# Designing a nanobody against a YCII-related domain

Our target is a YCII-related domain-containing protein from Nitrososphaerota.

Target sequence: MTEFIVLYNAPKSAQDKCKDMSPDEMSKMMEAWMKWAENCGEHLVDMGSILGNGKHLDTSGSTSSSSEVGGYSIMQADNVAKVEELLKENPHLKMGDGFHIEIHEKMPLPKC

Starting nanobody, numbered sequentially: EVQLVESGGGLVQAGGSLRLSCVASGIDIRKILLAWYRQPPGNERDWVATIFMGMTMYADSVKGRFTVSRDNAKNTLYLQMNSLEPEDTATYYCWDYQNDIWGQGTLVTVSS

The two are predicted to dock like this:
Amino acid sequence: MTEFIVLYNAPKSAQDKCKDMSPDEMSKMMEAWMKWAENCGEHLVDMGSILGNGKHLDTSGSTSSSSEVGGYSIMQADNVAKVEELLKENPHLKMGDGFHIEIHEKMPLPKC
Amino acid sequence: EVQLVESGGGLVQAGGSLRLSCVASGIDIRKILLAWYRQPPGNERDWVATIFMGMTMYADSVKGRFTVSRDNAKNTLYLQMNSLEPEDTATYYCWDYQNDIWGQGTLVTVSS
Repeated sequence: MTEFIVLYNAPKSAQDKCKDMSPDEMSKMMEAWMKWAENCGEHLVDMGSILGNGKHLDTSGSTSSSSEVGGYSIMQADNVAKVEELLKENPHLKMGDGFHIEIHEKMPLPKC
Repeated sequence: EVQLVESGGGLVQAGGSLRLSCVASGIDIRKILLAWYRQPPGNERDWVATIFMGMTMYADSVKGRFTVSRDNAKNTLYLQMNSLEPEDTATYYCWDYQNDIWGQGTLVTVSS
């Protein structure tokens, strides 16, 4: 199976609001993610983590990241269509406007 | 089989610190939720702390004094306990949400 990096994107303002989540809201989110993880079975390699404190680095220096990436998971499947099918039920897509997922295949090294 | 083994408990004076560990075997902590609970003498188990995708939650009684963390490479959940109070005296357990499995516990005694 091929590995995929799954990136969870959300508006920066929405990411800031997650720190204000109540215990009940957190419990319901955790339950939804655990149910999704169970449905994924062996296709889920790492449930991942929320991400923050991002940096942008280029030849001019380092600044805070403007990326909307707020979390990641690692998945595996024979093709991306299977990953898409499983992610349709992911709780991230139910969070409101501006919440979306990017899926990137881990490419093999070129054989030259 | 899934097993959870807590360690790091002991006798400590008020104001002291301890670090608890919960080592999981037979399951990958990257795919599950582990949490800390404690049972004071003669009382029921109370929730202490949870870490989920990098998000941490704490009971009000320990907030600001306890820190939950994990090390995926060691398949281990940690609880750093600072500024300990006699009311923190309890047997501390880790709990696997998905399999409903508890460790055997580790005793923390905080003397005045």

Every structure and effect here is computed, by comparing predicted interfaces, rather than measured.

## 1. T50S

We begin with T50S in the binder's CDR2, where threonine rests against the target's helical M30. With serine in place, the binder is predicted to underperform the starting design. No reliable pose emerges; the missing methyl group may matter for packing. We keep threonine.

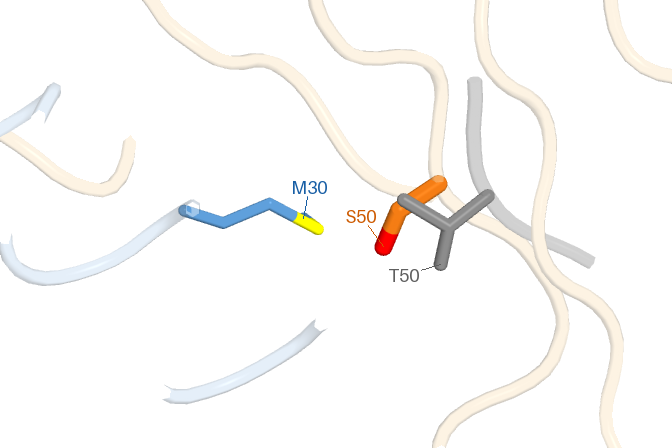
T50S near target M30, with the old side chain gray, the new one orange and target residues blue. Only one of the repeated predictions is pictured each time, with dashes for its possible hydrogen bonds; only those that persist from model to model count as bonds in the text.

## 2. L33I and N99H

L33, in CDR1, touches target M34, while N99, in CDR3, makes no lasting contact. In our screen, L33I with N99H is predicted to strengthen binding, so both go forward. I33 reaches target M30, M34 and M47, and H99 still has no steady partner. Broader hydrophobic packing could explain this, though neither replacement is tested alone.

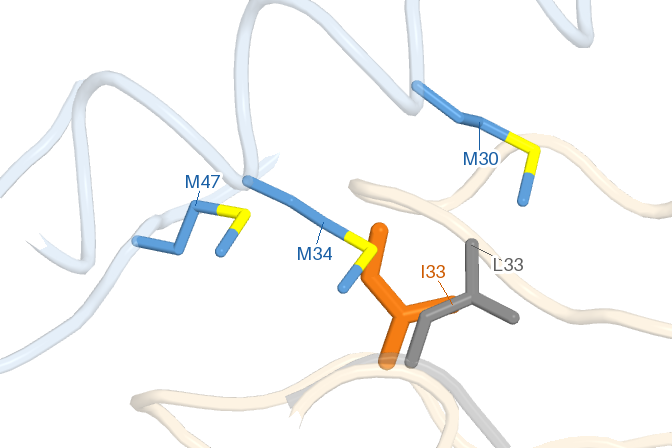
L33I with target M30, M34 and M47.

## 3. Q98S

Next comes Q98S in CDR3, where glutamine now leans on target M34. The prediction classes this mutant as affinity-enhancing, and we keep it. Serine still touches M34, and binder K31 gains a hydrogen bond to the backbone of target L44. Perhaps the smaller residue lets the binder settle more closely.

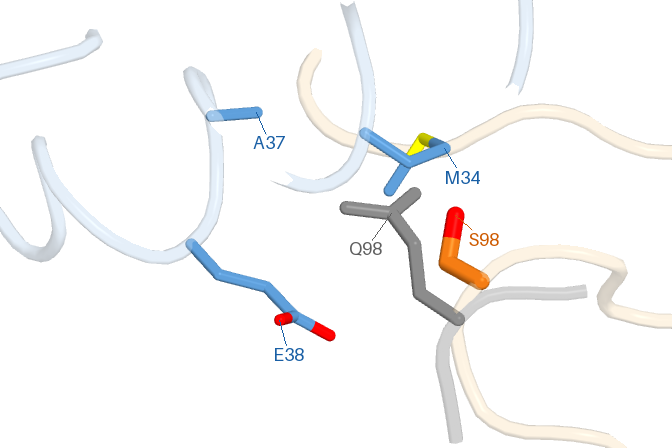
Q98S with target M34, A37 and E38.

## 4. I33L

What about returning to leucine, where isoleucine now meets target M30 and M34? In the I33L variant, the modelled interaction is greatly weakened, so isoleucine stays. Leucine touches the same methionines, but binder F52 loses target M26. That small change hardly explains so large a drop.

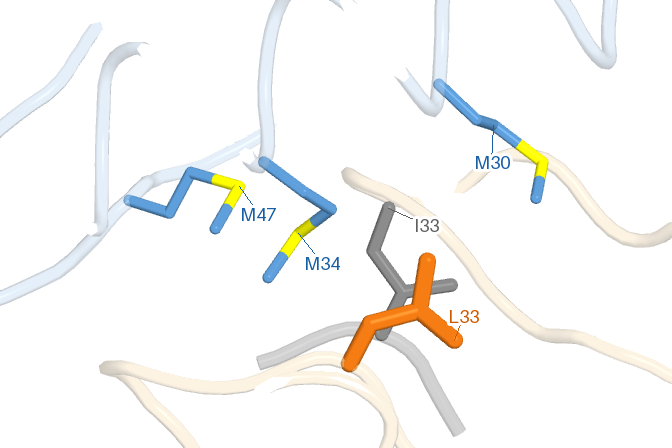
I33L with target M30, M34 and M47.

## 5. R30F and M55K

R30, in CDR1, lies against target D46 and hydrogen-bonds, backbone to backbone, with M47. Binder M55, in CDR2, contacts target M26 and I50. With R30F and M55K, predicted binding falls far below the best design so far, and the pose is uncertain. Removing a positive charge beside aspartate could hurt, as could adding one among hydrophobic residues.

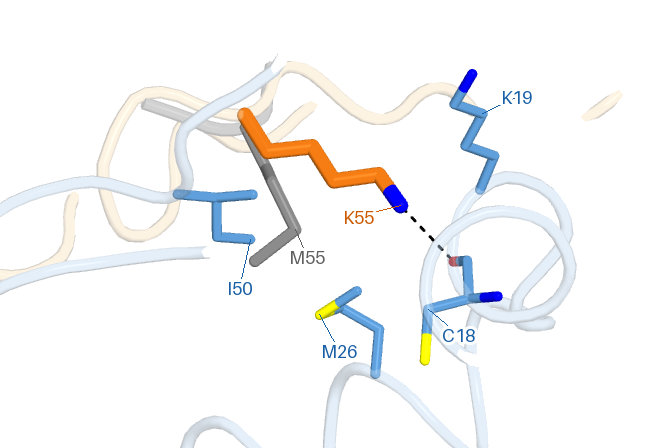
M55K with target C18, K19, M26 and I50.

## 6. R30Y and Y97T

Now we pair R30Y, beside target D46, with Y97T in CDR3, where tyrosine covers target M30, E31 and M34. The screen predicts much weaker binding, without a dependable pose. Losing arginine's charge or the ring's broad surface may be responsible.

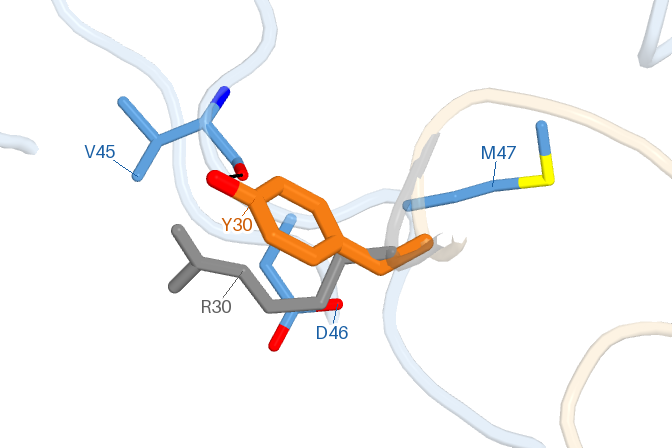
R30Y with target V45, D46 and M47.

## 7. I32S and I33L

In CDR1, I32 only grazes target M34 and M47, while I33 sits against M30 and M34. The I32S, I33L mutant is predicted to be affinity-enhancing and becomes the best design so far. S32 brushes M34, and L33 keeps both methionines. Binder K31 trades its contact with target V45 for a hydrogen bond to the G41 backbone, and binder F52 trades target M26 for M34.

Notice that this variant differs from round 4's only at position 32. Alongside L33, then, serine is favored over isoleucine, possibly because it gives the loop room to adjust.

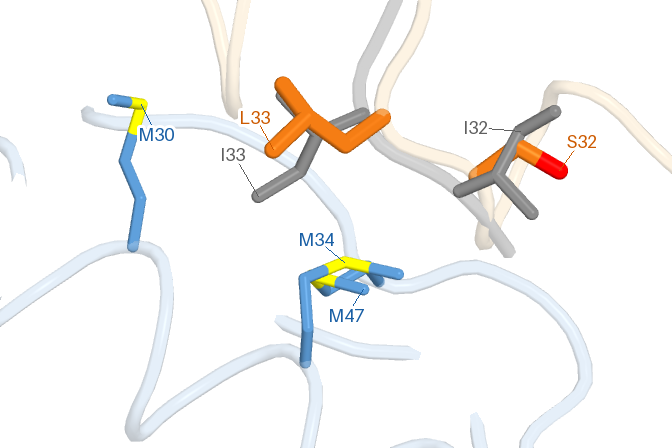
I32S and I33L with target M30, M34 and M47.

## 8. S32R and G54V

Binder S32 skims target M34, and G54, in CDR2, skims target S49. With S32R and G54V, the modelled interaction is much weaker and has no convincing pose. Both add bulk, and valine may also strain a turn that suits glycine.

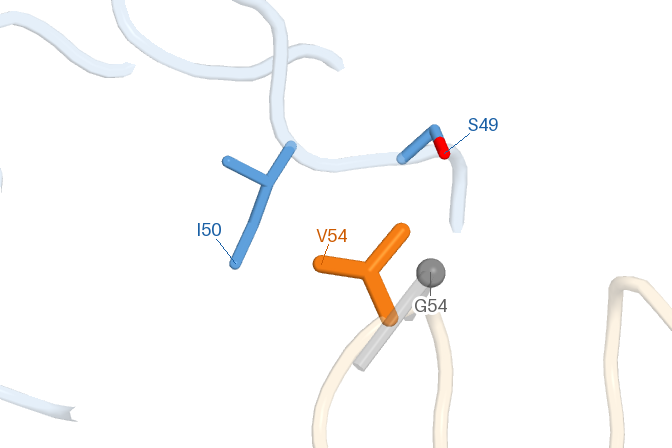
G54V with target S49 and I50.

## 9. S32I and Y97R

Here both old residues meet target M34, S32 lightly and Y97 more fully. With S32I and Y97R, the binder is expected to underperform the best design so far. R97 keeps M34 and forms a salt bridge with target E31, I32 grazes target M47, and binder F52 loses M34. We have restored round 4's I32 and L33 pairing, which may account for the decline.

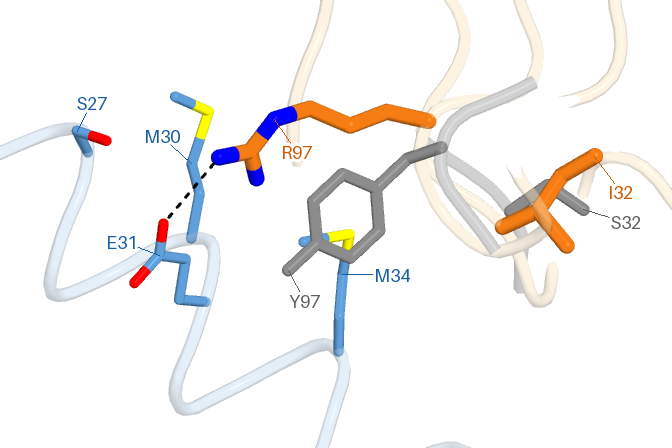
S32I and Y97R with target S27, M30, E31 and M34.

## 10. I29S and Y97R

I29, in CDR1, has no steady target contact; Y97 rests on target M34. I29S with Y97R is predicted to weaken binding sharply. S29 also lacks a partner, and R97 bridges to target E31 but leaves M34. Binder K31 regains target V45 and loses its bond to G41. The charge pair may not repay those losses, or I29 may support the loop.

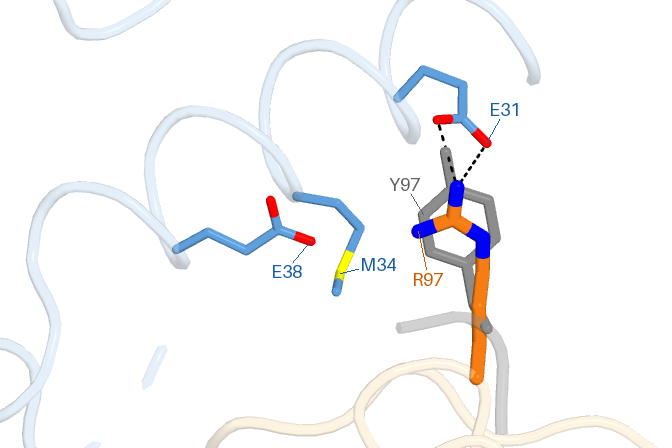
Y97R with target E31, M34 and E38.

## 11. L33N and Y97R

We combine Y97R, again at target M34, with L33N, where leucine spans target M30 and M34. The computed classification is strongly affinity-reducing. N33 retains only M34, and R97 exchanges M34 for the E31 salt bridge. Polar side chains probably cover these methionines poorly.

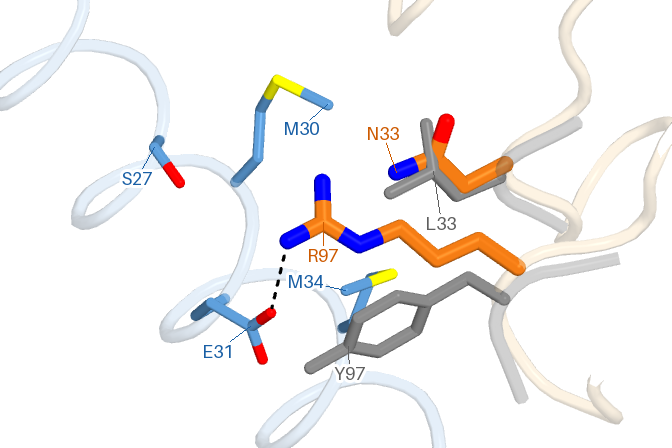
L33N and Y97R with target S27, M30, E31 and M34.

## 12. R30K and K31R

Binder R30 meets target D46 and M47, while K31 lies against target L44 and hydrogen-bonds to the G41 and L44 backbones. In the R30K, K31R variant, the predicted interaction is far weaker, and placement is uncertain. Charge is conserved, so side-chain shape likely matters at one or both positions.

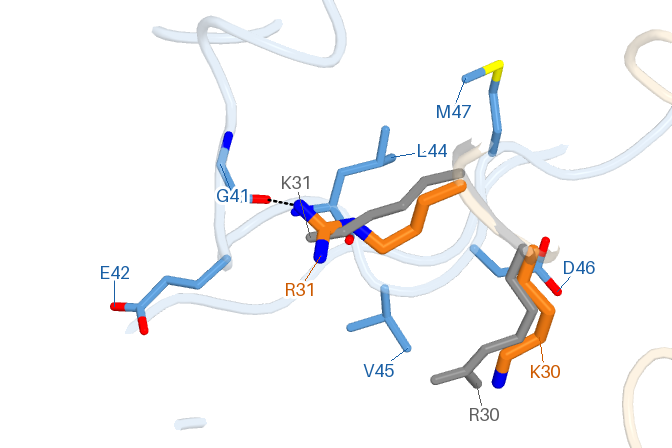
R30K and K31R with target G41, E42, L44, V45, D46 and M47.

## 13. Y97I

This round makes one replacement, Y97I, at the ring touching target M34. With isoleucine, predicted binding drops far below the best design so far, and no trustworthy pose appears. Hydrophobicity alone seems insufficient; a short, branched side chain may lack tyrosine's reach.

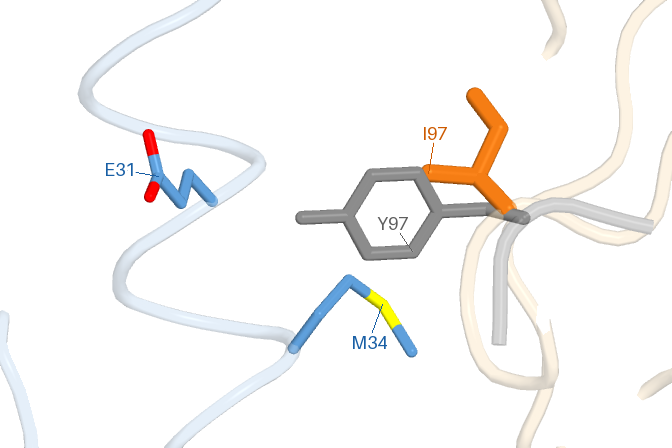
Y97I with target E31 and M34.

## 14. F52Y and G54L

F52, in CDR2, nestles among target M30, W33, M34 and M47, while G54 brushes S49. Our screen predicts that F52Y with G54L greatly weakens binding, leaving the pose unresolved. A hydroxyl may suit that oily pocket badly, or leucine may crowd the turn.

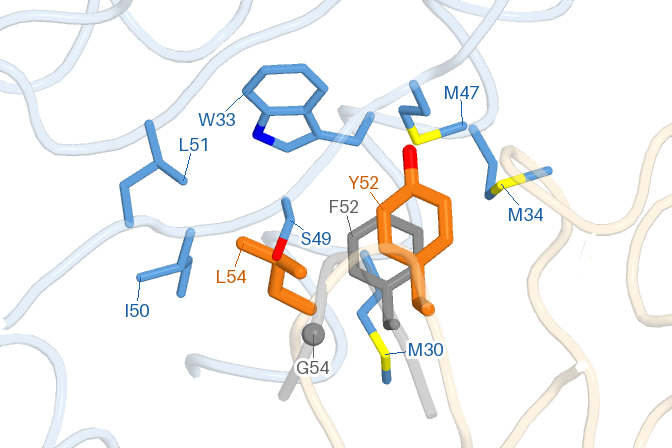
F52Y and G54L, laid onto the earlier design's pose, with target M30, W33, M34, M47, S49, I50 and L51.

## 15. T50V

We return to binder T50, now just grazing target M30. The T50V mutant is predicted to be roughly affinity-neutral, so threonine stays. Valine has no steady contact, and binder M57 shifts from target M30 to P23. Taken with round 1, this suggests that branched shape matters more than the hydroxyl.

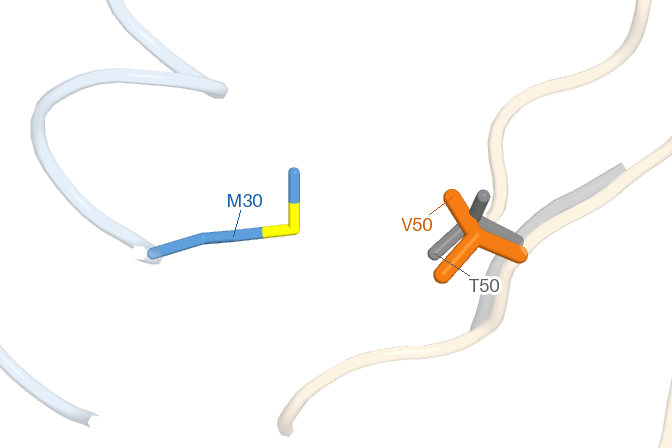
T50V with target M30.

## 16. R30K and L33Y

Binder R30 engages target D46 and M47, and L33 covers M30 and M34. With R30K and L33Y, the modelled interaction is greatly weakened. Yet both new residues keep those same contacts, which leaves the result unexplained.

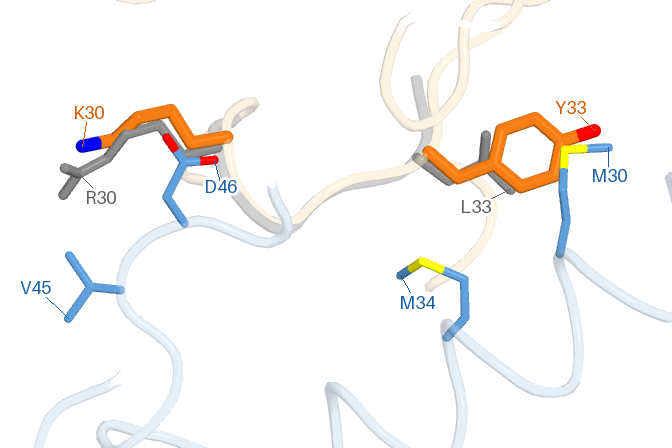
R30K and L33Y with target M30, M34, V45 and D46.

## 17. L33F and Y97V

Binder L33 and Y97 share target M34, and L33 also touches M30. With L33F and Y97V, the binder is predicted to fall well short of the best design so far, with no credible pose. Phenylalanine may be too bulky, or valine too short, echoing Y97I.

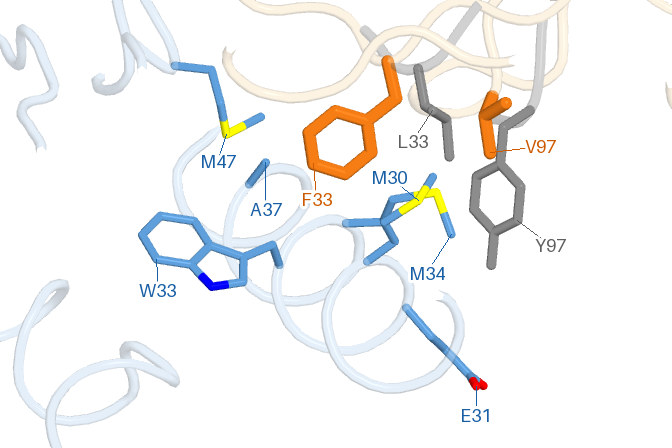
L33F and Y97V with target M30, E31, W33, M34, A37 and M47.

## 18. L33M and M53W

L33 contacts target M30 and M34. Binder M53, in CDR2, lies against target W33, M47 and G48, and forms a backbone hydrogen bond with I50. L33M with M53W is predicted to weaken binding severely, and the pose is doubtful. Tryptophan may not fit where flexible methionine does, though either replacement could be responsible.

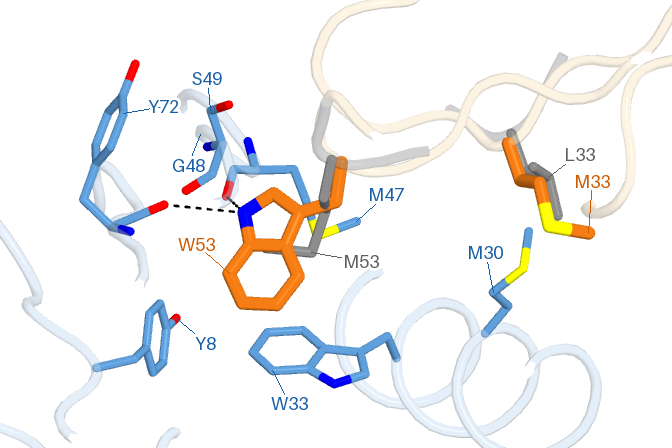
L33M and M53W with target Y8, M30, W33, M47, G48, S49 and Y72.

## What this target wants

Our overall best comes from round 7, carrying I32S, Q98S and N99H, with leucine back at position 33. It has a confidently modelled interface and is predicted to bind far better than the start.

Final sequence: EVQLVESGGGLVQAGGSLRLSCVASGIDIRKSLLAWYRQPPGNERDWVATIFMGMTMYADSVKGRFTVSRDNAKNTLYLQMNSLEPEDTATYYCWDYSHDIWGQGTLVTVSS

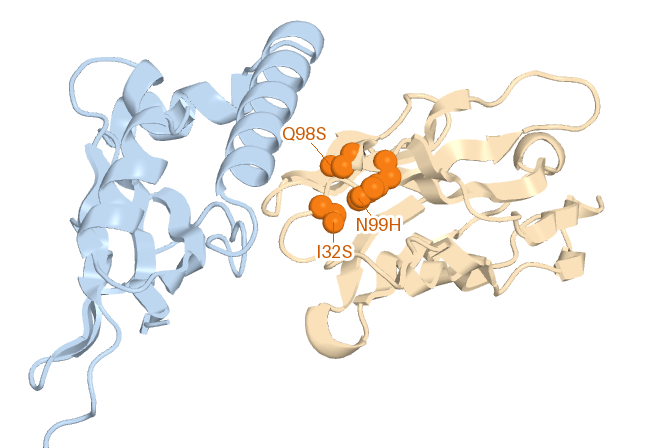
The final complex, target pale blue and binder pale orange, with side chains that differ from the start as orange spheres.

So what do the predictions favor? First, hydrophobic cover for the target's methionine-rich helical surface and neighboring loop. Binder F52 sits centrally, flanked by L33 and flexible M53, while M55 and M57 cover target M26 and its surroundings. Tyrosine at 97 rests on target M34.

Second, they favor keeping binder R30 beside target D46, K31 bonded to the G41 and L44 backbones, and the backbone pairings of R30 with target M47 and M53 with target I50. Around these, they prefer serine at binder position 98, serine at 32 alongside L33, and threonine or valine at 50.

They disfavor serine at 50 and isoleucine at 97. More tentatively, since these replacements came in pairs, avoid changing R30 or K31, enlarging G54, putting polar or aromatic residues at 33, or giving up Y97 for a salt bridge.